Researcher: The target is a SPOR domain-containing protein from Rhodobacterales: PQTSSLDRPYIQIGIFSVEANANRTAQMMRDADLSPIVHEQSSSGRTFWRVVIGPAQTSAERNRMRETVRGLGFTDAYFVTN

The starting antibody Fv, numbered sequentially along each chain, is: VH: DVQLQESGPSLVKPSQTLSLTCSVTGDSIIYNGASWIRKFPGNRLEYMGYVDDTGDTYYNPSLKSRISITRDTSKNQYYLDLNSVTTEDTATYYCANPLLTYWGQGTLVTVSA VL: DIVLTQSPATLSVTPGNSVSLSCRASQSVSSELHWYQQKSHESPRLLIKYASTRESGIPSRFRGRGRGTRFRLSINSVETEDFGMYFCQQDSDDVYTFGGGTKLEIK

Modeller: None of these binders has been made or tested, so all structures and binding effects are predictions.

Researcher: What does light-chain S30G + D94E do? Ser30 grazes the target's Asn63, while Asp94 forms salt bridges with its Arg8 and Arg62 and hydrogen-bonds to the backbone of Asp7 and Arg8.

Modeller: The pair is predicted to impair binding, so the start remains the baseline. Gly30 has no lasting contact. Glu94 keeps both salt bridges but loses the Asp7 backbone bond, and light-chain Ser92 loses its bonds to the target's Arg62 and Asn63. The longer acid may unsettle this loop, though glycine could contribute.

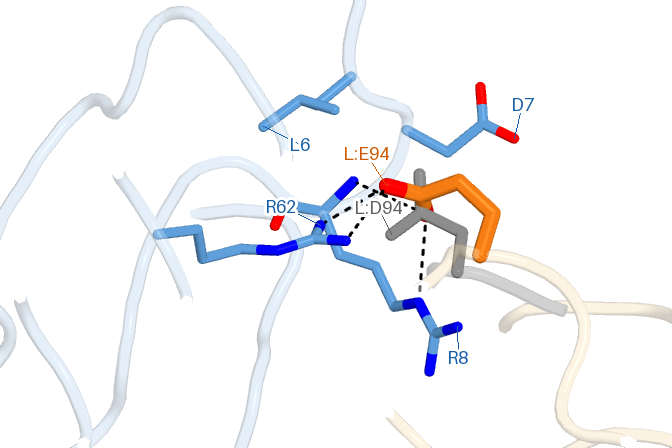
Light-chain D94E near target Asp7, Arg8 and Arg62, with the old side chain gray, the new one orange and the target's residues blue. Only one of the repeated predictions is pictured each time, with dashes for its possible hydrogen bonds; the text follows the consensus of the predictions, so the two can differ.

Researcher: And heavy-chain P98L + light-chain S30D? Pro98 rests against the target's Tyr78, and Ser30 skims its Asn63.

Modeller: Predicted binding is about the same, and the baseline stays. Leu98 still meets Tyr78 and Asp30 hydrogen-bonds to Asn63, but heavy-chain Tyr50 loses its bond to the target's Phe79 backbone. Gains and losses may cancel.

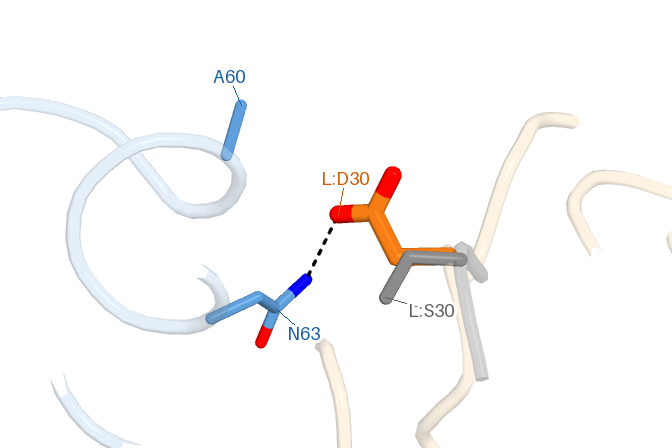
Light-chain S30D beside target Ala60 and Asn63.

Researcher: What about heavy-chain T57Q + Y58S? Thr57 hardly reaches the target's Thr81, while Tyr58 lies against its Asp7 and Arg8.

Modeller: This design is expected to bind much like the baseline, which stands. Gln57 remains peripheral. Ser58 gives up Asp7 but hydrogen-bonds to Arg8, and heavy-chain Asp56 gains a bond to Thr81, perhaps compensating for the missing ring.

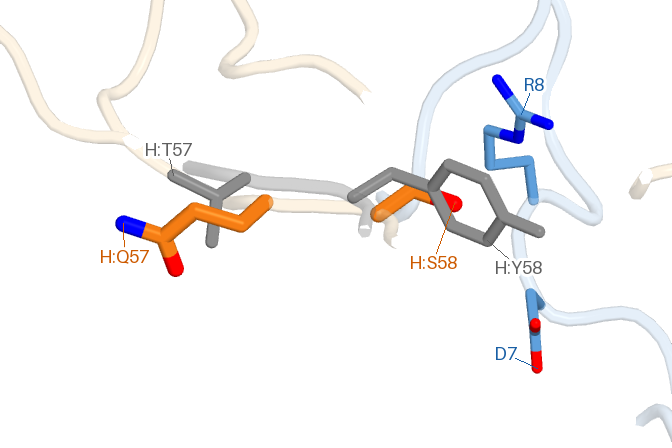
Heavy-chain T57Q + Y58S, with target Asp7 and Arg8.

Researcher: Next is heavy-chain D53L + light-chain V29I. Asp53 hydrogen-bonds to the target's Gln12 and touches its Ile15; Val29 has no regular contact.

Modeller: It is expected to be a stronger binder and becomes the baseline. Leu53 settles against the target's Phe48 and Arg50, while Ile29 stays off the interface. This partly nonpolar strand surface plausibly suits leucine better than a charge that is costly to strip of water, although an indirect effect of Ile29 is possible.

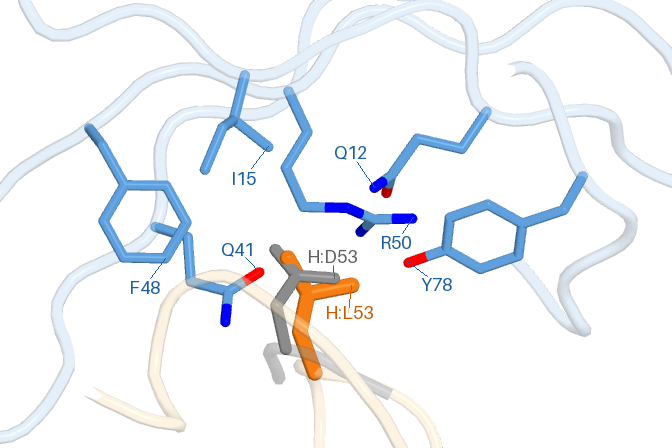
Heavy-chain D53L among target Gln12, Ile15, Phe48 and Arg50.

Researcher: From there, how does heavy-chain I30F + P98R fare? Ile30 contacts the target's Ser43, Arg46 and Phe48, and Pro98 its Tyr78.

Modeller: Expected binding hardly moves, so neither swap is kept. Phe30 covers the same residues as isoleucine. Arg98 keeps Tyr78 and bonds to the target's Phe79 backbone, but its positive charge sits near the target's Arg8, which may offset that bond.

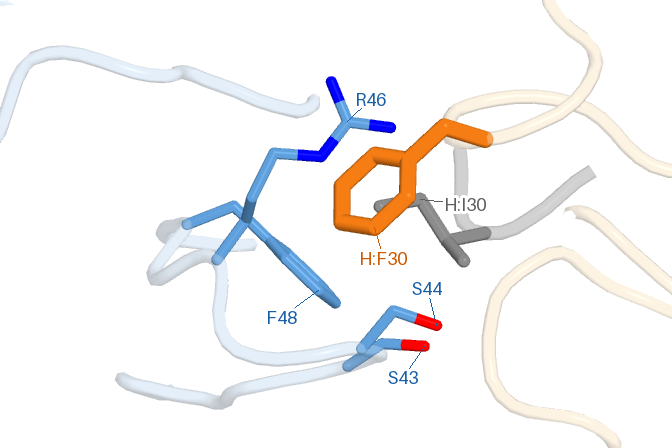
Heavy-chain I30F by target Ser43, Ser44, Arg46 and Phe48.

Researcher: What happens with heavy-chain L53R + D56Y? Leu53 sits against the target's Phe48 and Arg50, and Asp56 hydrogen-bonds to its Thr81 and Asn82.

Modeller: This is expected to be a far weaker binder, and both swaps are dropped. The complex is too uncertain to read contacts from. Arginine might be repelled by Arg50, and a bulky tyrosine might disrupt the bonds at 56, but those are inferences from the baseline.

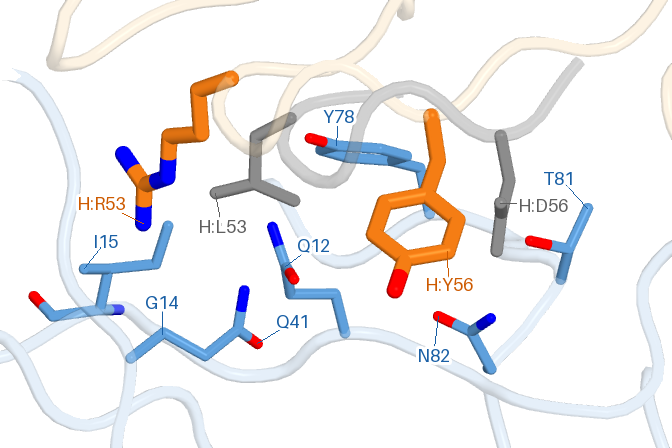
Heavy-chain L53R + D56Y, with target Gln12, Ile15, Tyr78, Thr81 and Asn82.

Researcher: Consider heavy-chain Y58R + light-chain Y96H. Both tyrosines lean on the target's Arg8; Tyr58 also touches its Asp7, and Tyr96 hydrogen-bonds to Arg8.

Modeller: Together they are predicted to impair binding, leaving the baseline in place. Arg58 forms a salt bridge with Asp7 but leaves Arg8, and His96 retains only the hydrogen bond. Light-chain Asp91 also loses its backbone bond to the target's Arg66. Removing both tyrosines from around Arg8 may cost more than the bridge returns.

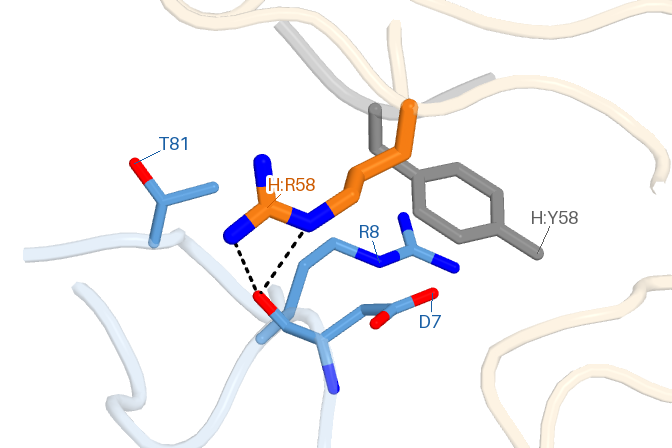
Heavy-chain Y58R near target Asp7, Arg8 and Thr81.

Researcher: And heavy-chain Y31K + D56P? Tyr31 lies against the target's Ile15 and Phe48, while Asp56 bonds to its Thr81 and Asn82.

Modeller: A weaker binder is expected, so the baseline holds. Lys31 finds no stable partner, and Pro56, which has no polar side chain, only brushes Thr81 and Asn82. Either the lost nonpolar contact or the lost hydrogen bonds could be responsible.

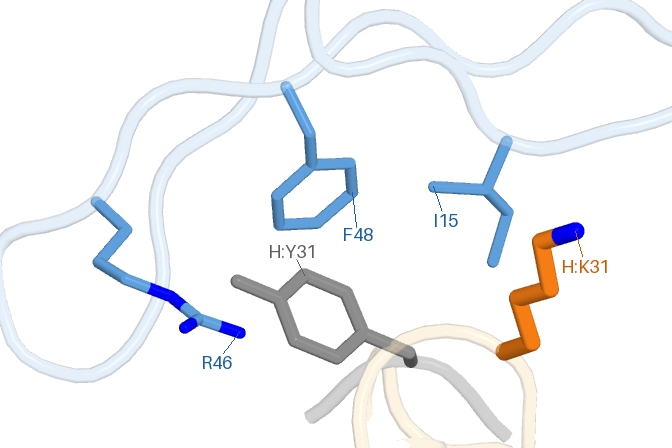
Heavy-chain Y31K, with target Ile15, Arg46 and Phe48.

Researcher: What of heavy-chain D52T + T54Q? Asp52 just reaches the target's Val80 and Thr81, and Thr54 contacts its Arg50.

Modeller: Binding is predicted to stay about level, and neither is adopted. Thr52 remains marginal, while Gln54 keeps Arg50 and adds bonds to the target's Asn82. Meanwhile heavy-chain Asp56 and Thr73 lose their bonds to target Thr81 and Ser44, so this looks like an even trade.

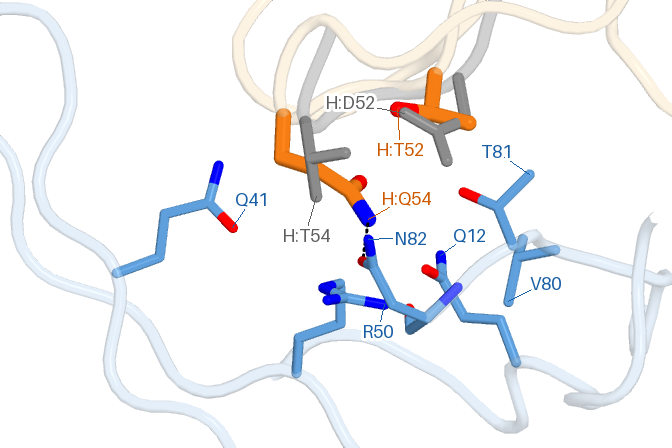
Heavy-chain D52T + T54Q near target Arg50, Val80, Thr81 and Asn82.

Researcher: Now take heavy-chain T54D + Y58F. Thr54 touches the target's Arg50, and Tyr58 its Asp7 and Arg8.

Modeller: These swaps are predicted to improve binding and form the new baseline. Phe58 keeps both contacts without the hydroxyl, while Asp54 only skirts the target's Gln41 and Asn82. The contacts here do not explain the gain, though an acid near Arg50 could offer some attraction.

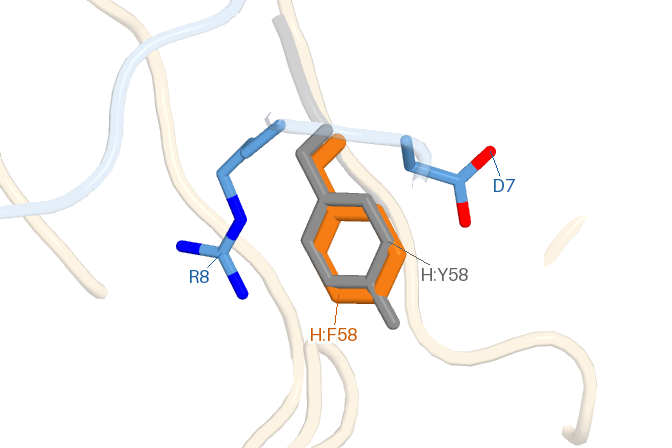
Heavy-chain Y58F beside target Asp7 and Arg8.

Researcher: How about heavy-chain Y50K + light-chain Y96W? Heavy-chain Tyr50 contacts the target's Arg8 and bonds to its Phe79 backbone; Tyr96 both touches and hydrogen-bonds to Arg8.

Modeller: The design is predicted to impair binding severely and is discarded. No reliable binding arrangement emerges. Lysine would put a positive charge beside Arg8, and tryptophan might crowd the same site, but their effects cannot be separated.

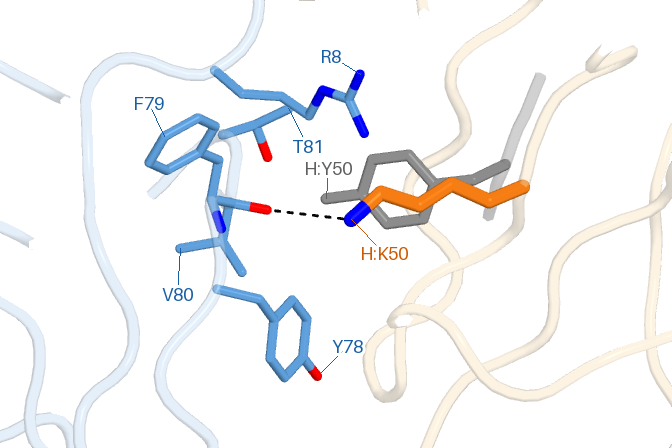
Heavy-chain Y50K, with target Arg8, Tyr78 and Phe79.

Researcher: And heavy-chain T57L + L99Y? Thr57 grazes the target's Thr81, while Leu99 fits against its Asp76, Ala77 and Tyr78.

Modeller: It is expected to be a weaker binder than the baseline, which stays. Leu57 remains at the margin. Tyr99 keeps Asp76 and Tyr78 but loses Ala77, and light-chain Tyr50 loses contact with the target's Arg66. The larger ring may fit less snugly than leucine.

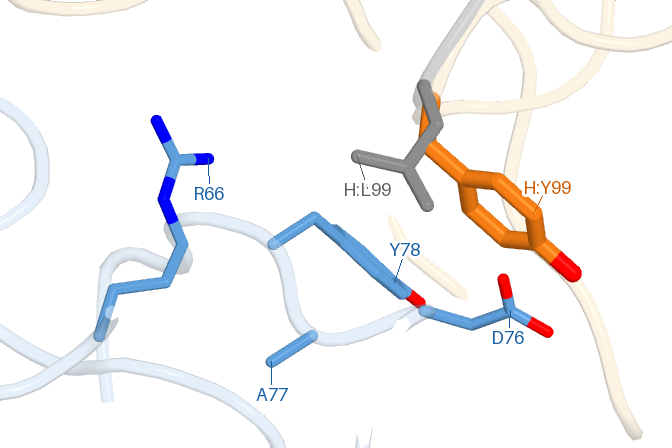
Heavy-chain L99Y among target Arg66, Asp76, Ala77 and Tyr78.

Researcher: What does heavy-chain Y50D + P98V do? Tyr50 meets the target's Arg8 and Phe79 backbone, and Pro98 its Tyr78.

Modeller: Here a stronger binder is expected, and both swaps enter the baseline. Asp50 exchanges the tyrosine's contacts for a salt bridge with Arg8. Val98 keeps Tyr78, and heavy-chain Leu53 now also reaches the target's Ile15. Charge pairing is a plausible reason, consistent with the poor prediction for the design containing Lys50, though valine may help too.

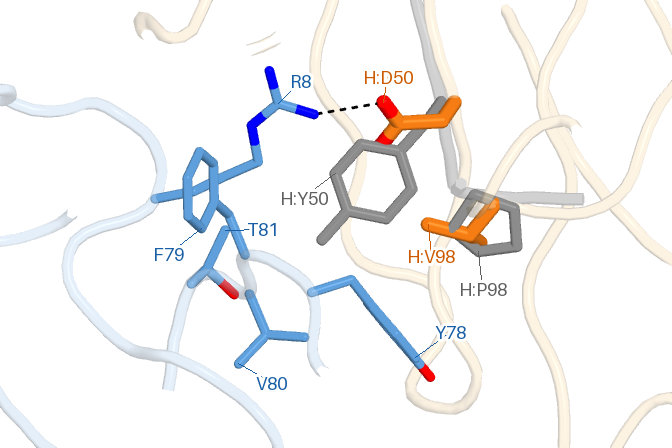
Heavy-chain Y50D + P98V near target Arg8, Tyr78 and Phe79.

Researcher: Then heavy-chain D50Y + F58S? Asp50 pairs with the target's Arg8, and Phe58 covers its Asp7 and Arg8.

Modeller: That is predicted to impair binding, so Asp50 and Phe58 remain. Tyr50 regains its Arg8 contact and Phe79 backbone bond, but the salt bridge disappears, and Ser58 touches only Arg8. Since serine was tolerated in an earlier pairing, the missing bridge is a reasonable suspect, though this time serine replaces phenylalanine.

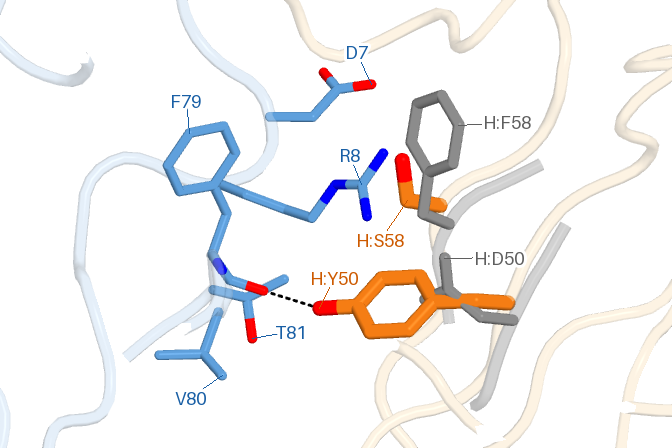
Heavy-chain D50Y + F58S, with target Asp7, Arg8 and Phe79.

Researcher: What about heavy-chain F58Y + light-chain Y50S? Phe58 rests on the target's Asp7 and Arg8, and light-chain Tyr50 on its Arg66 and Arg70.

Modeller: The result is expected to be a weaker binder, and the baseline is retained. Tyr58 makes the same contacts as phenylalanine, whereas Ser50 offers just a hydrogen bond to Arg70. Aromatic faces interact well with arginine, so losing the ring against this helix may matter, although the added hydroxyl at 58 could also cost something.

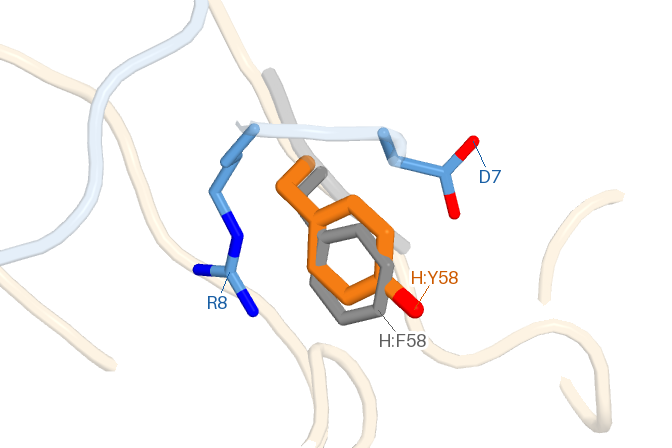
Heavy-chain F58Y next to target Asp7 and Arg8.

Researcher: And heavy-chain Y31E + light-chain K49S? Tyr31 contacts the target's Phe48, while the framework residue Lys49 lightly brushes its Thr75 and Asp76.

Modeller: These are predicted to impair binding and are not carried forward. Neither new residue holds a contact, and light-chain Glu32 loses its salt bridge to the target's Arg70. Like lysine before it, glutamate at 31 seems a poor partner for Phe48, but the light-chain swap may share the cost.

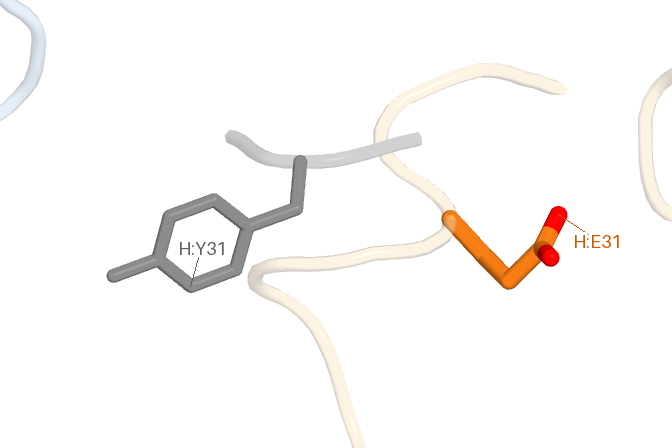
Heavy-chain Y31E, with the old binder overlaid on the new pose and no target residue near enough to draw.

Researcher: How does heavy-chain Y31F + light-chain S92D compare? Tyr31 touches the target's Phe48, and Ser92 hydrogen-bonds to its Asn63 through both side chain and backbone.

Modeller: It is expected to be a much weaker binder, so the baseline stays. Phe31 touches Phe48 and the target's Ile15, Asp92 keeps the Asn63 bonds, and light-chain Tyr50 slips off the target's Arg66. These contacts do not explain so large a drop. One possibility is repulsion within the light-chain loop, which now has four consecutive aspartates.

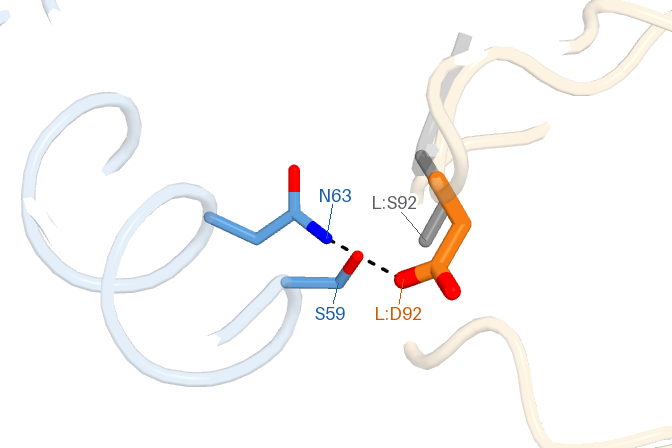
Light-chain S92D near target Ser59 and Asn63.

Researcher: Which design is best overall?

Modeller: The one carrying heavy-chain Y50D + D53L + T54D + Y58F + P98V and light-chain V29I. It is expected to be a far stronger binder than the start, and its interface is predicted with confidence: VH: DVQLQESGPSLVKPSQTLSLTCSVTGDSIIYNGASWIRKFPGNRLEYMGDVDLDGDTFYNPSLKSRISITRDTSKNQYYLDLNSVTTEDTATYYCANVLLTYWGQGTLVTVSA VL: DIVLTQSPATLSVTPGNSVSLSCRASQSISSELHWYQQKSHESPRLLIKYASTRESGIPSRFRGRGRGTRFRLSINSVETEDFGMYFCQQDSDDVYTFGGGTKLEIK

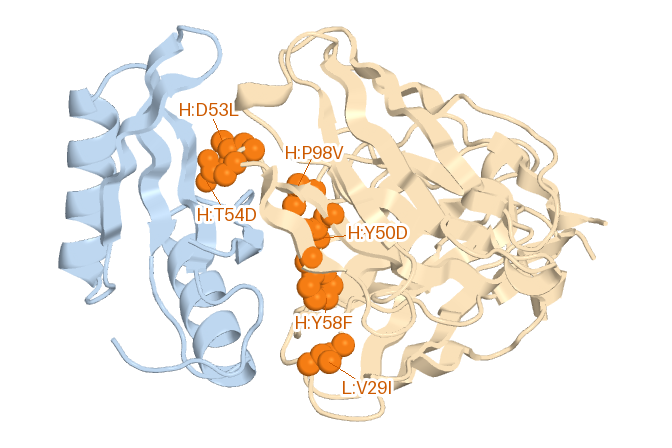
The final complex, with the target pale blue, the binder pale orange and side chains that differ from the start as orange spheres.

Researcher: So what does this target want from a binder?

Modeller: The predictions favor acids and aromatic rings around its arginines, with the caveat that every swap came paired with another. The target's Arg8 is held by heavy-chain Asp50 and Phe58 and light-chain Asp94 and Tyr96. Along the target's helix, Arg62 pairs with light-chain Asp94, Arg66 with light-chain Asp91 and Glu32, and Arg70 with that same glutamate. Light-chain Tyr50 covers Arg66 and Arg70, while light-chain Ser92 and Arg67 engage target Asn63 and Glu67.

On the strands, the predictions favor nonpolar contact: heavy-chain Leu53 against target Ile15, Phe48 and Arg50, heavy-chain Tyr31 against Phe48, and heavy-chain Val98 and Leu99 against target Tyr78. Short acids suit the edge, where heavy-chain Asp56 bonds to target Thr81 and Asn82, and in the final model heavy-chain Asp54 bonds to target Gln41 and pairs with Arg50. Heavy-chain positions 30 and 98 appear tolerant.

The predictions disfavor designs with a positive charge at heavy-chain 50, 53 or 58, either charge at heavy-chain 31, tyrosine or proline at heavy-chain 56, or tyrosine at heavy-chain 99. They also disfavor those replacing light-chain Tyr50 or Tyr96, lengthening light-chain Asp94, or adding another acid at light-chain 92.